# Fitting a nanobody to a helix-turn-helix protein

Our target was a helix-turn-helix domain containing protein from Planococcaceae: MNYFLFEADDHDLNLIFSEEELEVFRELWSENISVRGIAEKMSRKTSEVALLVFDHAERGLIKQRDRSLHRL

Our starting nanobody was: EVQLVESGGGLVQPGGSLTLSCAASGFTISGSVMAWYRQAPGKKRELVAYIFQEILPSYMKSVKGRFTISRDNAKNSVYLQMNSLRAEDTAVYYCAALNLLNVEKYWGQGTLVTVSS

Predicted structure:
Amino acid sequence: MNYFLFEADDHDLNLIFSEEELEVFRELWSENISVRGIAEKMSRKTSEVALLVFDHAERGLIKQRDRSLHRL
Amino acid sequence: EVQLVESGGGLVQPGGSLTLSCAASGFTISGSVMAWYRQAPGKKRELVAYIFQEILPSYMKSVKGRFTISRDNAKNSVYLQMNSLRAEDTAVYYCAALNLLNVEKYWGQGTLVTVSS
């Protein structure tokens, strides 16, 4: 099943994610991997992952990271 | 010490224009998703427009073609140009920033836009 990120008629981005991609994204997010690092691991543009983060945060689907614990 | 300060709201007649400004301090806007939200009386706050880096901005359907979000990294500021204003655009408009490291959201105090005859 594909997840459609926003109405993207005016964008040059691939904003369609498979369920498998979303599972990978959530795992990497929980491991405090940077947006750039997530994009690299998923073979996606940084902007595509940044918009995925924004969408999931707006929907309450991901949690805020604890920066103090993961900076070590 | 992160601060977003909106300005430019006011009373305007239907069909008129306003430019909202949002000055950011305590962080650099280039690394964040910058957005405008609005909240009309008795309604939920809703996303109006957002911009990230050099990608095209995104807009809610009812404002597309009338509103333009832009940013000036040198001034650390975000703008919303609002044209062809309608009574339904009456709301408190909020500037917001999403920190992509930890999904922290920062909000401005809001600026009131009233569209009325």
């Amino acid at each position: 099943m594909n997840y459609f990120l926003f109405e993207a008629d005016d964008h040059d981005l691939n904003l369609i994610f498979s369920e498998e991609e979303l599972e990978v994204f959530r795992e990497l997010w929980s491991e405090n991997i940077s947006v750039r690092g997530i994009a690299e691991k998923m073979s996606r543009k940084t902007s595509e992952v940044a918009l995925l983060v924004f969408d999931h945060a707006e929907r309450g689907l991901i949690k805020q990271r604890d920066r103090s614990l993961h900076r070590l | 010490e992160v601060q977003l300060v909106e300005s430019g709201g006011g009373l305007v007649q239907p069909g008129g224009s306003l430019t909202l400004s949002c000055a950011a301090s305590g962080f650099t806007i280039s690394g964040s998703v910058m957005a405008w939200y609005r909240q009309a009386p008795g309604k939920k706050r809703e996303l109006v427009a957002y911009i990230f880096q050099e990608i095209l901005p995104s807009y809610m359907k009812s404002v597309k073609g009338r509103f333009t979000i832009s940013r000036d990294n040198a001034k650390n500021s975000v703008y919303l140009q609002m044209n062809s204003l309608r009574a339904e655009d009456t709301a408190v408009y909020y500037c917001a920033a999403l920190n992509l490291l930890n999904v922290e959201k920062y909000w401005g105090q809001g600026t009131l836009v009233t569209v009325s005859s």

The site combined a largely hydrophobic helical surface, including the target's Ala50, Leu51, Val53 and Phe54, with loops around Phe6 to Leu13 and Lys63 to Arg67. We relied on computation, not measurement, for every structure and every judgment of whether binding rose, fell or held.

Each candidate was made from the best design so far, which I'll call the baseline. All mutations were in the nanobody, and I'll number both chains sequentially, without an antibody scheme.

## 1. Tryptophan at position 50

Engineered into the starting design, tryptophan in place of Tyr50, in CDR2, left predicted binding about the same. Neither version could be placed reliably on the target, so there were no contacts to compare. We kept the tyrosine.

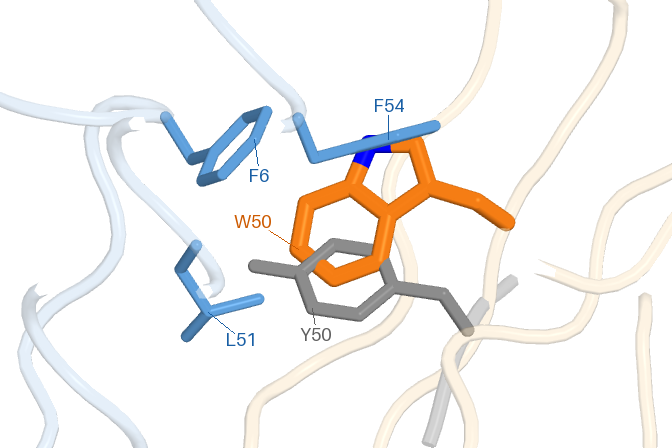
Tryptophan (orange) in place of Tyr50 (gray), with target residues Phe6, Leu51 and Phe54 in blue. In every panel, a dashed line is a polar contact in that particular model; a bond that most other predictions lack is treated as absent in the text.

## 2. Glutamate at position 101

Glutamate in place of Leu101, in CDR3: predicted binding improved greatly over the baseline. The nanobody now had a well-defined position. Glu101 formed salt bridges with the target's Arg65 and Arg67, lay against Ser34 and Val35, and hydrogen-bonded to the Val35 backbone, while its own backbone bonded to Arg65.

A carboxylate can pair with arginines and accept a backbone hydrogen bond, which probably explains its advantage over leucine. This became the baseline.

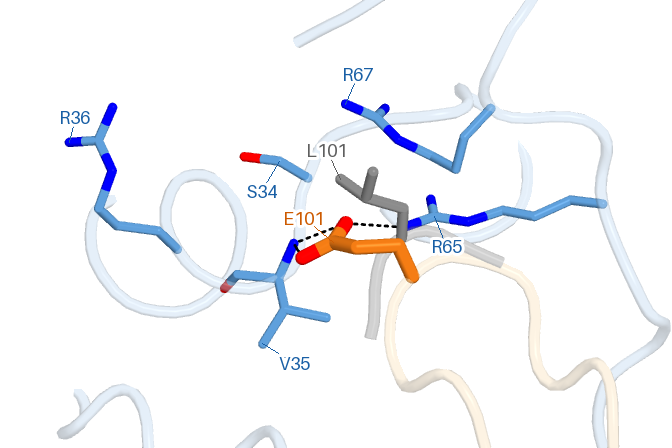
Glutamate in place of Leu101, with target Ser34, Val35, Arg65 and Arg67.

## 3. Aspartate at position 102

Aspartate in place of Asn102 was worth a look, because it impaired predicted binding. Both versions of this CDR3 residue made a backbone-to-backbone hydrogen bond with target Arg65. The aspartate gained a salt bridge to target Arg67, but the nanobody's Glu101 lost its own. The added charge may simply have competed with the acid next door. Asparagine stayed.

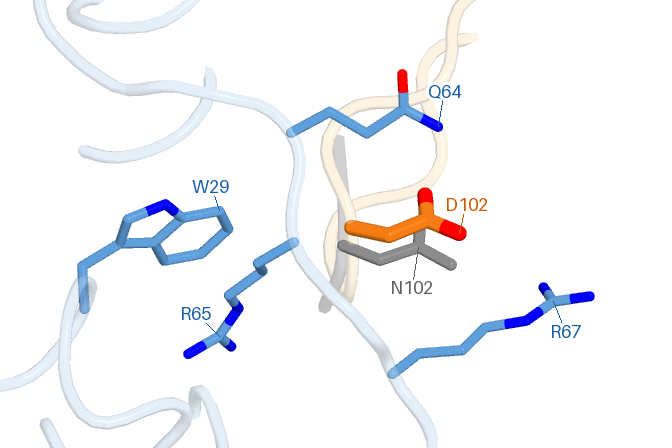
Aspartate in place of Asn102, with target Arg65 and Arg67.

## 4. Positions 50, 55, 101 and 102

This candidate had phenylalanine in place of Tyr50, glycine in place of Ile55, phenylalanine in place of Glu101 and threonine in place of Asn102. Engineered into the baseline, they loosened predicted binding sharply.

No reliable arrangement of the complex remained. Previously, Tyr50 had touched target Phe54, and Ile55 had touched target Leu13, Ser47 and Leu51. Losing the polar contacts of Glu101 was a plausible cause, although the mutations could not be separated. None was kept.

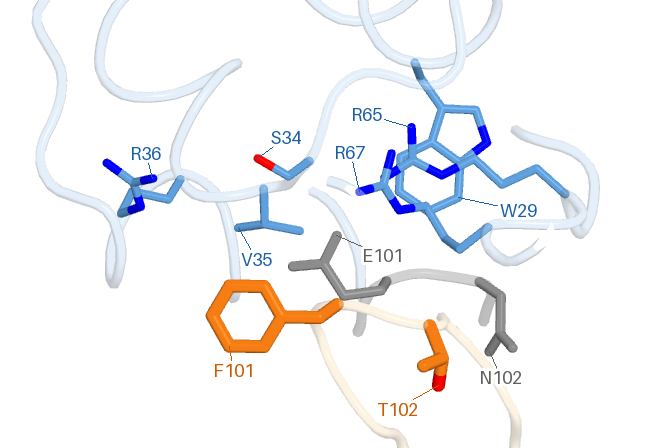
Phenylalanine in place of Glu101 and threonine in place of Asn102, laid onto the earlier pose, with target Val35, Arg65 and Arg67.

## 5. Proline at position 100

Proline in place of Leu100, in CDR3: modelled binding improved over the baseline. Leucine had rested on the target's Ala50 and Val53, whereas proline touched only Ala50. The nanobody shifted, bringing its Val33 against target Leu51, while its framework Leu47 met target Phe6 and made a backbone hydrogen bond to His11. Glu101 let go of target Arg67, and Ile55 of target Leu13.

Proline restricts the backbone, so it may have held CDR3 in a shape that seated the whole nanobody better. We carried it forward.

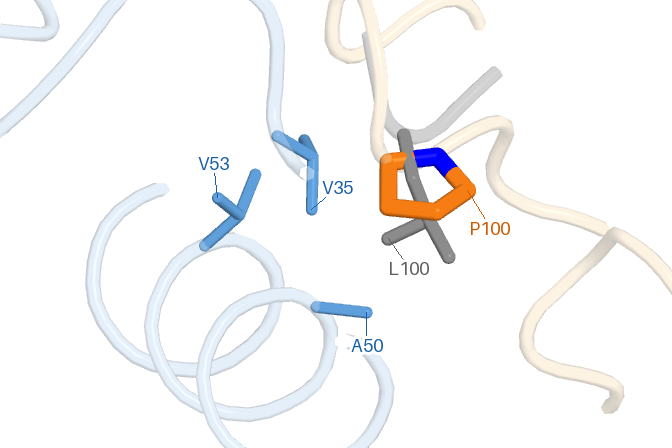
Proline in place of Leu100, with target Val35, Ala50 and Val53.

## 6. Positions 58, 59, 101 and 104

Next came tyrosine in place of Ser58, serine in place of Tyr59, histidine in place of Glu101 and glutamine in place of Glu104. The set deserved a look, because it impaired predicted binding.

The nanobody moved, and CDR2 positions 58 and 59 gave up hydrogen bonds to the target's His11 and Asp12, although Tyr58 found target Glu7. In CDR3, position 101 lost its salt bridge to target Arg65 and its hydrogen bond to Val35. Position 104 traded a salt bridge with target Arg67 for a hydrogen bond to Gln64. Losses in either loop could have been responsible, and the baseline stood.

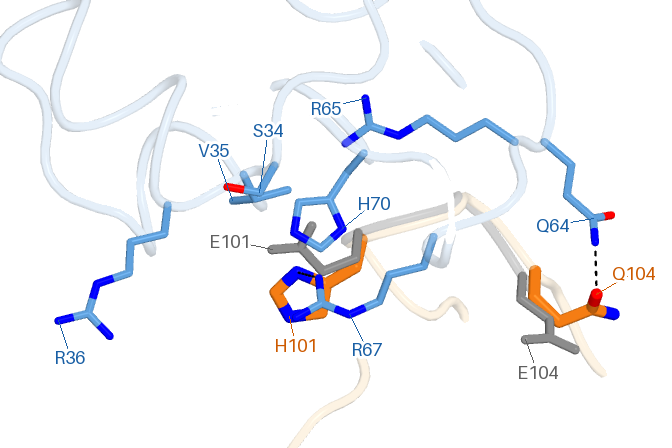
Histidine in place of Glu101 and glutamine in place of Glu104, with target Val35, Gln64, Arg65 and Arg67.

## 7. Tyrosine at position 101

Introduced on its own, tyrosine in place of Glu101 was predicted to loosen binding greatly. The ring lay against the target's Val35 and Thr46, but the hydrogen bond to Val35 and the links to Arg65 disappeared. Farther away, nanobody residues 59 to 61 lost polar contacts with the target's Asp10 to Asp12.

Aromatic packing apparently could not replace what the carboxylate offered here. We kept glutamate.

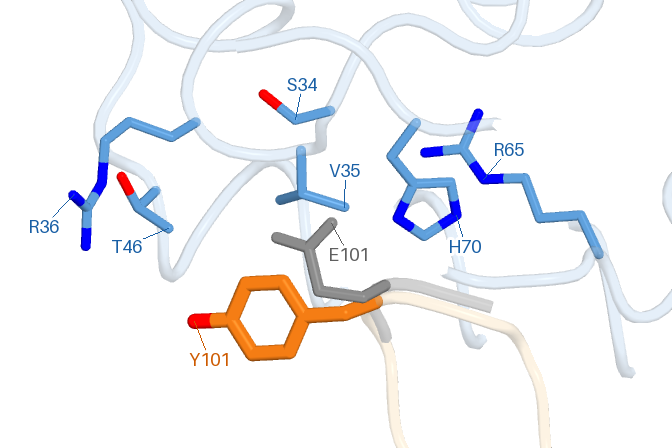
Tyrosine in place of Glu101, with target Val35, Thr46, Arg65 and His70.

## 8. Tryptophan at position 50, revisited

Tryptophan in place of Tyr50, now alongside Pro100 and Glu101: computed binding held steady versus the baseline. Either ring sat against the target's Phe6, Leu51 and Phe54, suggesting room for different aromatics. Gains and losses elsewhere seemed to cancel: the nanobody's Lys64 paired with target Glu7, for example, while its Val33 left target Leu51. Tyrosine remained.

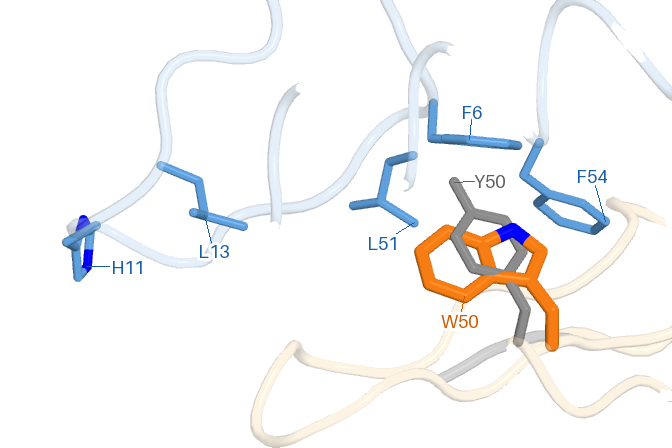
Tryptophan in place of Tyr50, with target Phe6, His11, Leu13, Leu51 and Phe54.

## 9. Positions 56, 57, 98 and 103

Here we had isoleucine in place of Leu56, threonine in place of Pro57, phenylalanine in place of Leu98 and alanine in place of Val103. The combination was worth a look, because it improved predicted binding.

The nanobody shifted, and CDR2 positions 56 and 57, previously without lasting contacts, joined the interface. Ile56 met the target's His11 and Leu13, and Thr57 bonded backbone to backbone with target Asp9. Neighbouring Ser58 gained a hydrogen bond to the backbone of target Glu7. Replacing proline restores a backbone NH and some flexibility, which may have helped.

In CDR3, Leu98 had touched only target Phe54, while the broader phenylalanine also covered Val53 and Ala57. Ala103 kept target Trp29 but gave up valine's contacts with Ala57 and Ile62 to Gln64. No single mutation could take the credit, and all four entered the baseline.

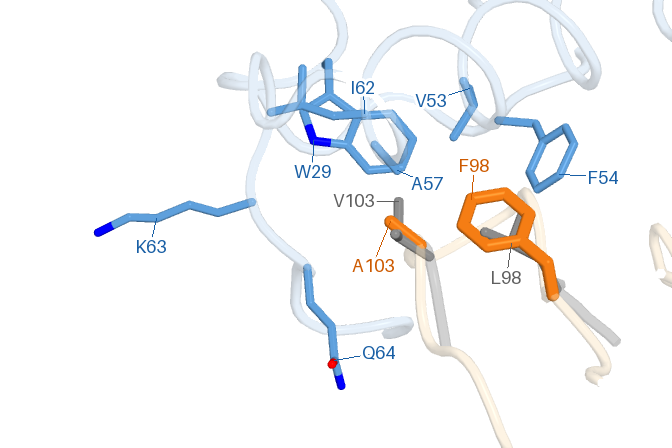
Alanine in place of Val103 and phenylalanine in place of Leu98, with target Trp29, Val53, Phe54 and Ala57.

## 10. Isoleucine at position 102

Engineered into the new baseline, isoleucine in place of Asn102 preserved predicted binding. Like asparagine, it leaned on the target's Arg65 and Arg67 and hydrogen-bonded to Arg65. That bond joined the two backbones, which probably explains why a nonpolar side chain was tolerated. The baseline was unchanged.

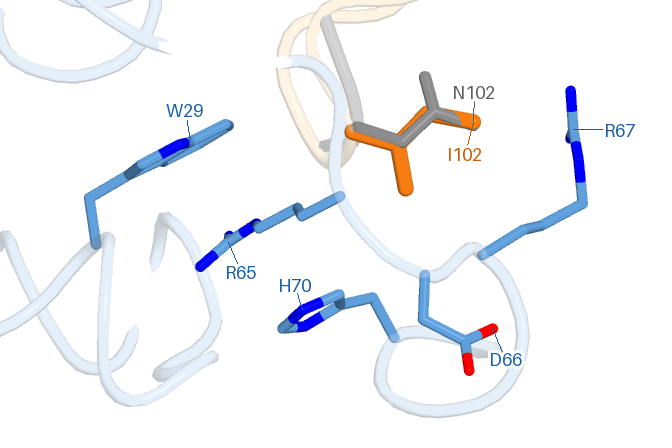
Isoleucine in place of Asn102, with target Trp29, Arg65 and Arg67.

## 11. Aspartate at position 99

Aspartate in place of Asn99, in CDR3: predicted binding stayed level with the baseline. Neither residue made a persistent contact with the target, although Glu101 picked up one with target Ser34. The new charge seemed to have no partner, and we did not keep it.

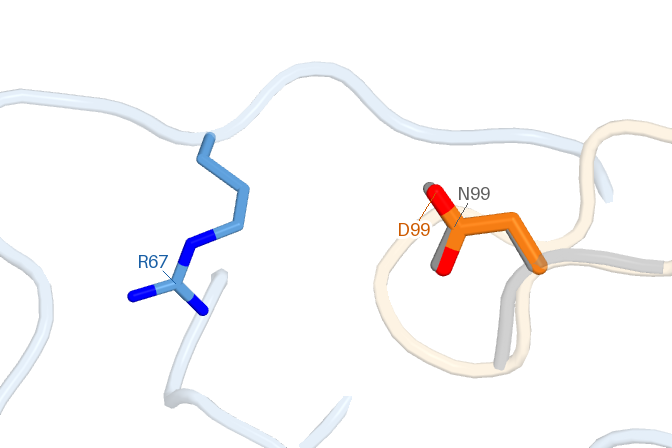
Aspartate in place of Asn99, with target Arg67.

## 12. Methionine at position 102

Methionine in place of Asn102 merited a look, because it hardly moved modelled binding. The backbone bond to target Arg65 survived, as did the packing against Arg65 and Arg67. Meanwhile Glu101 lost its salt bridge to target Arg65 and the nanobody's Glu104 gained one to target Arg67, perhaps an even exchange. Asparagine stayed.

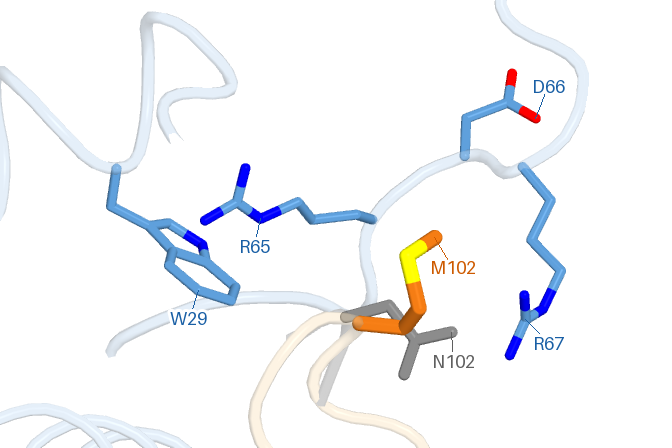
Methionine in place of Asn102, with target Arg65, Asp66 and Arg67.

## 13. Glycine at position 58

Built into the baseline, glycine in place of Ser58 was predicted to preserve binding. Serine had hydrogen-bonded to the backbone of target Glu7, whereas glycine only grazed Phe6 and Glu7. That bond apparently contributed little overall. We retained serine.

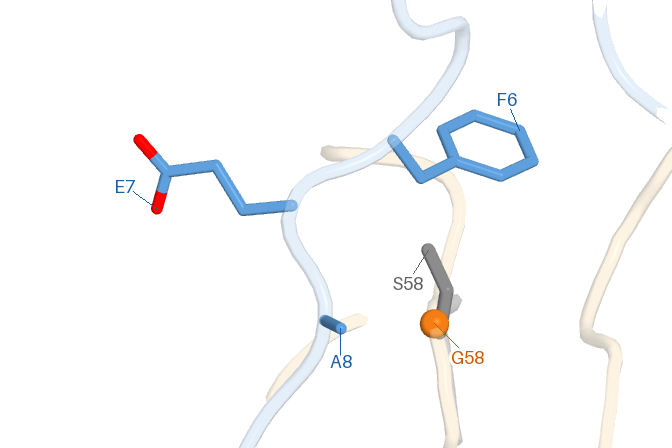
Glycine in place of Ser58, with target Phe6, Glu7 and Ala8.

## 14. Positions 50, 58, 98 and 99

Serine in place of Tyr50, lysine in place of Ser58, lysine in place of Phe98 and aspartate in place of Asn99: predicted binding deteriorated severely versus the baseline. The nanobody could no longer be positioned with confidence.

Tyr50 and Phe98 had both covered the hydrophobic surface around target Phe54, which a small polar residue and a charged one would likely suit poorly. Asp99 had been harmless alone, but the other mutations were not isolated. The set was dropped.

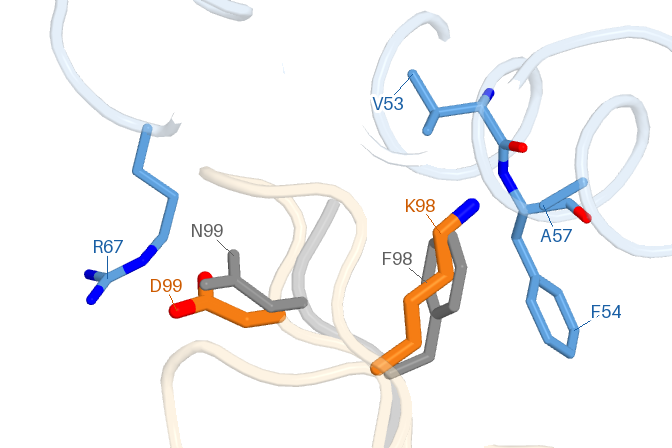
Lysine in place of Phe98 and aspartate in place of Asn99, laid onto the earlier pose, with target Val53, Phe54, Ala57 and Arg67.

## 15. Threonine at position 102

Threonine in place of Asn102 was worth a look, because it left computed binding much as it was. It no longer packed against target Arg65, but it kept the backbone bond there and still touched Arg67. Again the backbone seemed to matter more than the choice of uncharged side chain. The baseline stood.

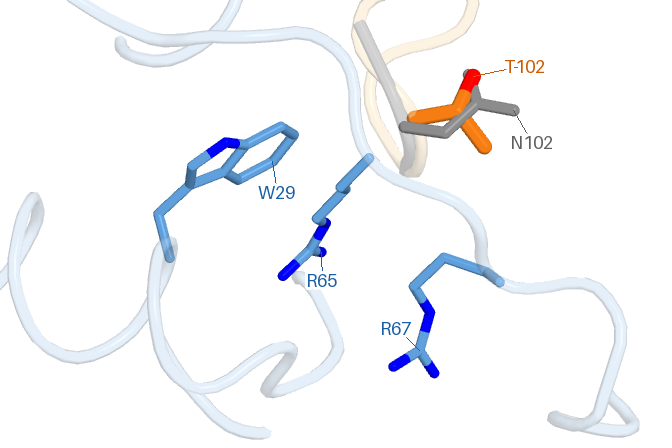
Threonine in place of Asn102, with target Trp29, Arg65 and Arg67.

## 16. Phenylalanine at position 50

Engineered into the baseline, phenylalanine in place of Tyr50 maintained predicted binding. The ring still met the target's Phe6, Leu51 and Phe54, although the nanobody's Leu47 slipped off Phe6. This suggested that tyrosine's hydroxyl was dispensable. With nothing gained, tyrosine stayed.

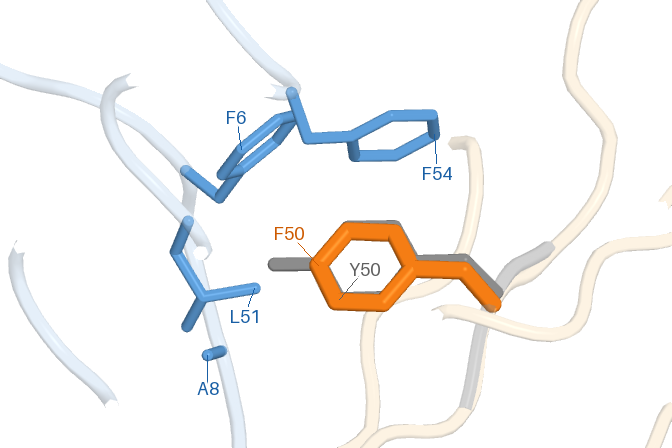
Phenylalanine in place of Tyr50, with target Phe6, Leu51 and Phe54.

## 17. Positions 50, 55, 56 and 98

Leucine in place of Tyr50, leucine in place of Ile55, asparagine in place of Ile56 and tryptophan in place of Phe98: predicted binding fell far below the baseline.

Leu50 reached target Phe54 but not Phe6 or Leu51, Asn56 lost target His11 and Leu13, and position 55 had no stable contact either way. Trp98 exchanged target Val53 for Glu58. The nanobody's Phe52 also left target Ala50, and its Thr57 lost the bond to target Asp9. Thinner hydrophobic packing was a likely cause, though no one mutation could be blamed. We kept none.

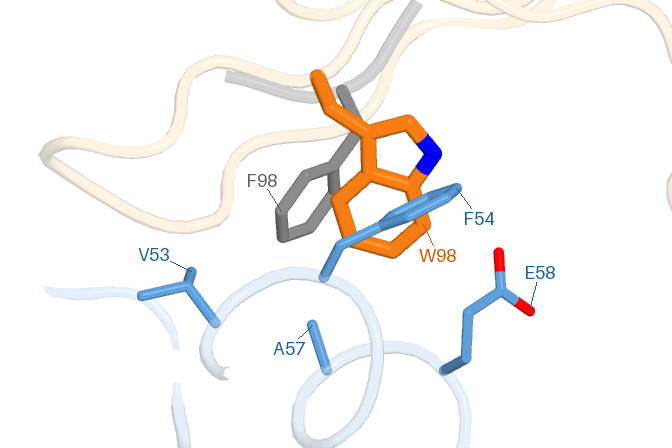
Tryptophan in place of Phe98, with target Val53, Phe54, Ala57 and Glu58.

## What this target wants from a binder

The best design was candidate 9, carrying Ile56, Thr57, Phe98, Pro100, Glu101 and Ala103. It was predicted to bind far better than the start, with a confidently modelled interface.

Its sequence was: EVQLVESGGGLVQPGGSLTLSCAASGFTISGSVMAWYRQAPGKKRELVAYIFQEIITSYMKSVKGRFTISRDNAKNSVYLQMNSLRAEDTAVYYCAAFNPENAEKYWGQGTLVTVSS

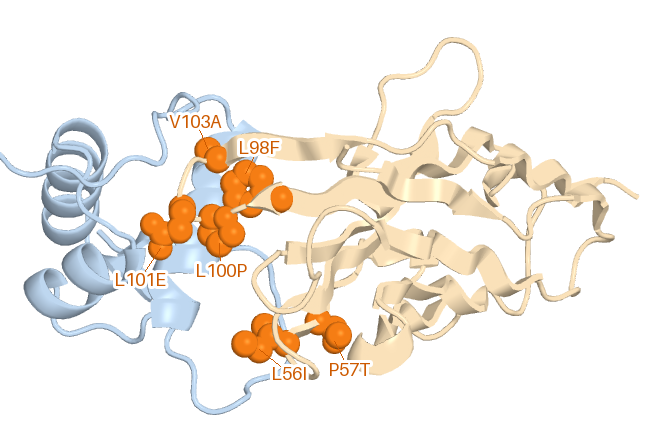
The final complex, with the target pale blue, the nanobody pale orange and the side chains that differ from the start as orange spheres.

So what did the predictions favor? The clearest preference was glutamate at nanobody position 101, hydrogen-bonded to the backbone of target Val35 and close to Arg65. Individual salt bridges could come and go, but leucine and tyrosine there fared far worse. Beside it, proline was preferred to leucine at 100. Position 102 supplied a backbone bond to target Arg65 and accepted several uncharged side chains.

The predictions also favored aromatic cover for the helix around target Phe54, from nanobody positions 50, 52 and 98. Tyrosine, phenylalanine and tryptophan all served at 50. Along the target's N-terminal loop, the best design used a hydrophobic side chain at 56 and a backbone bond from 57, though these, like Phe98 and Ala103, were supported only as a group. The nanobody's Tyr37 and Lys105 made polar contacts with target Glu58 but, like Phe52, were never varied.

What they counselled against was giving up Glu101, adding an aspartate beside it at 102 and, on the evidence of combined mutations, stripping away the rings and hydrophobic side chains that covered the target's Phe6, Leu13, Leu51 and Phe54.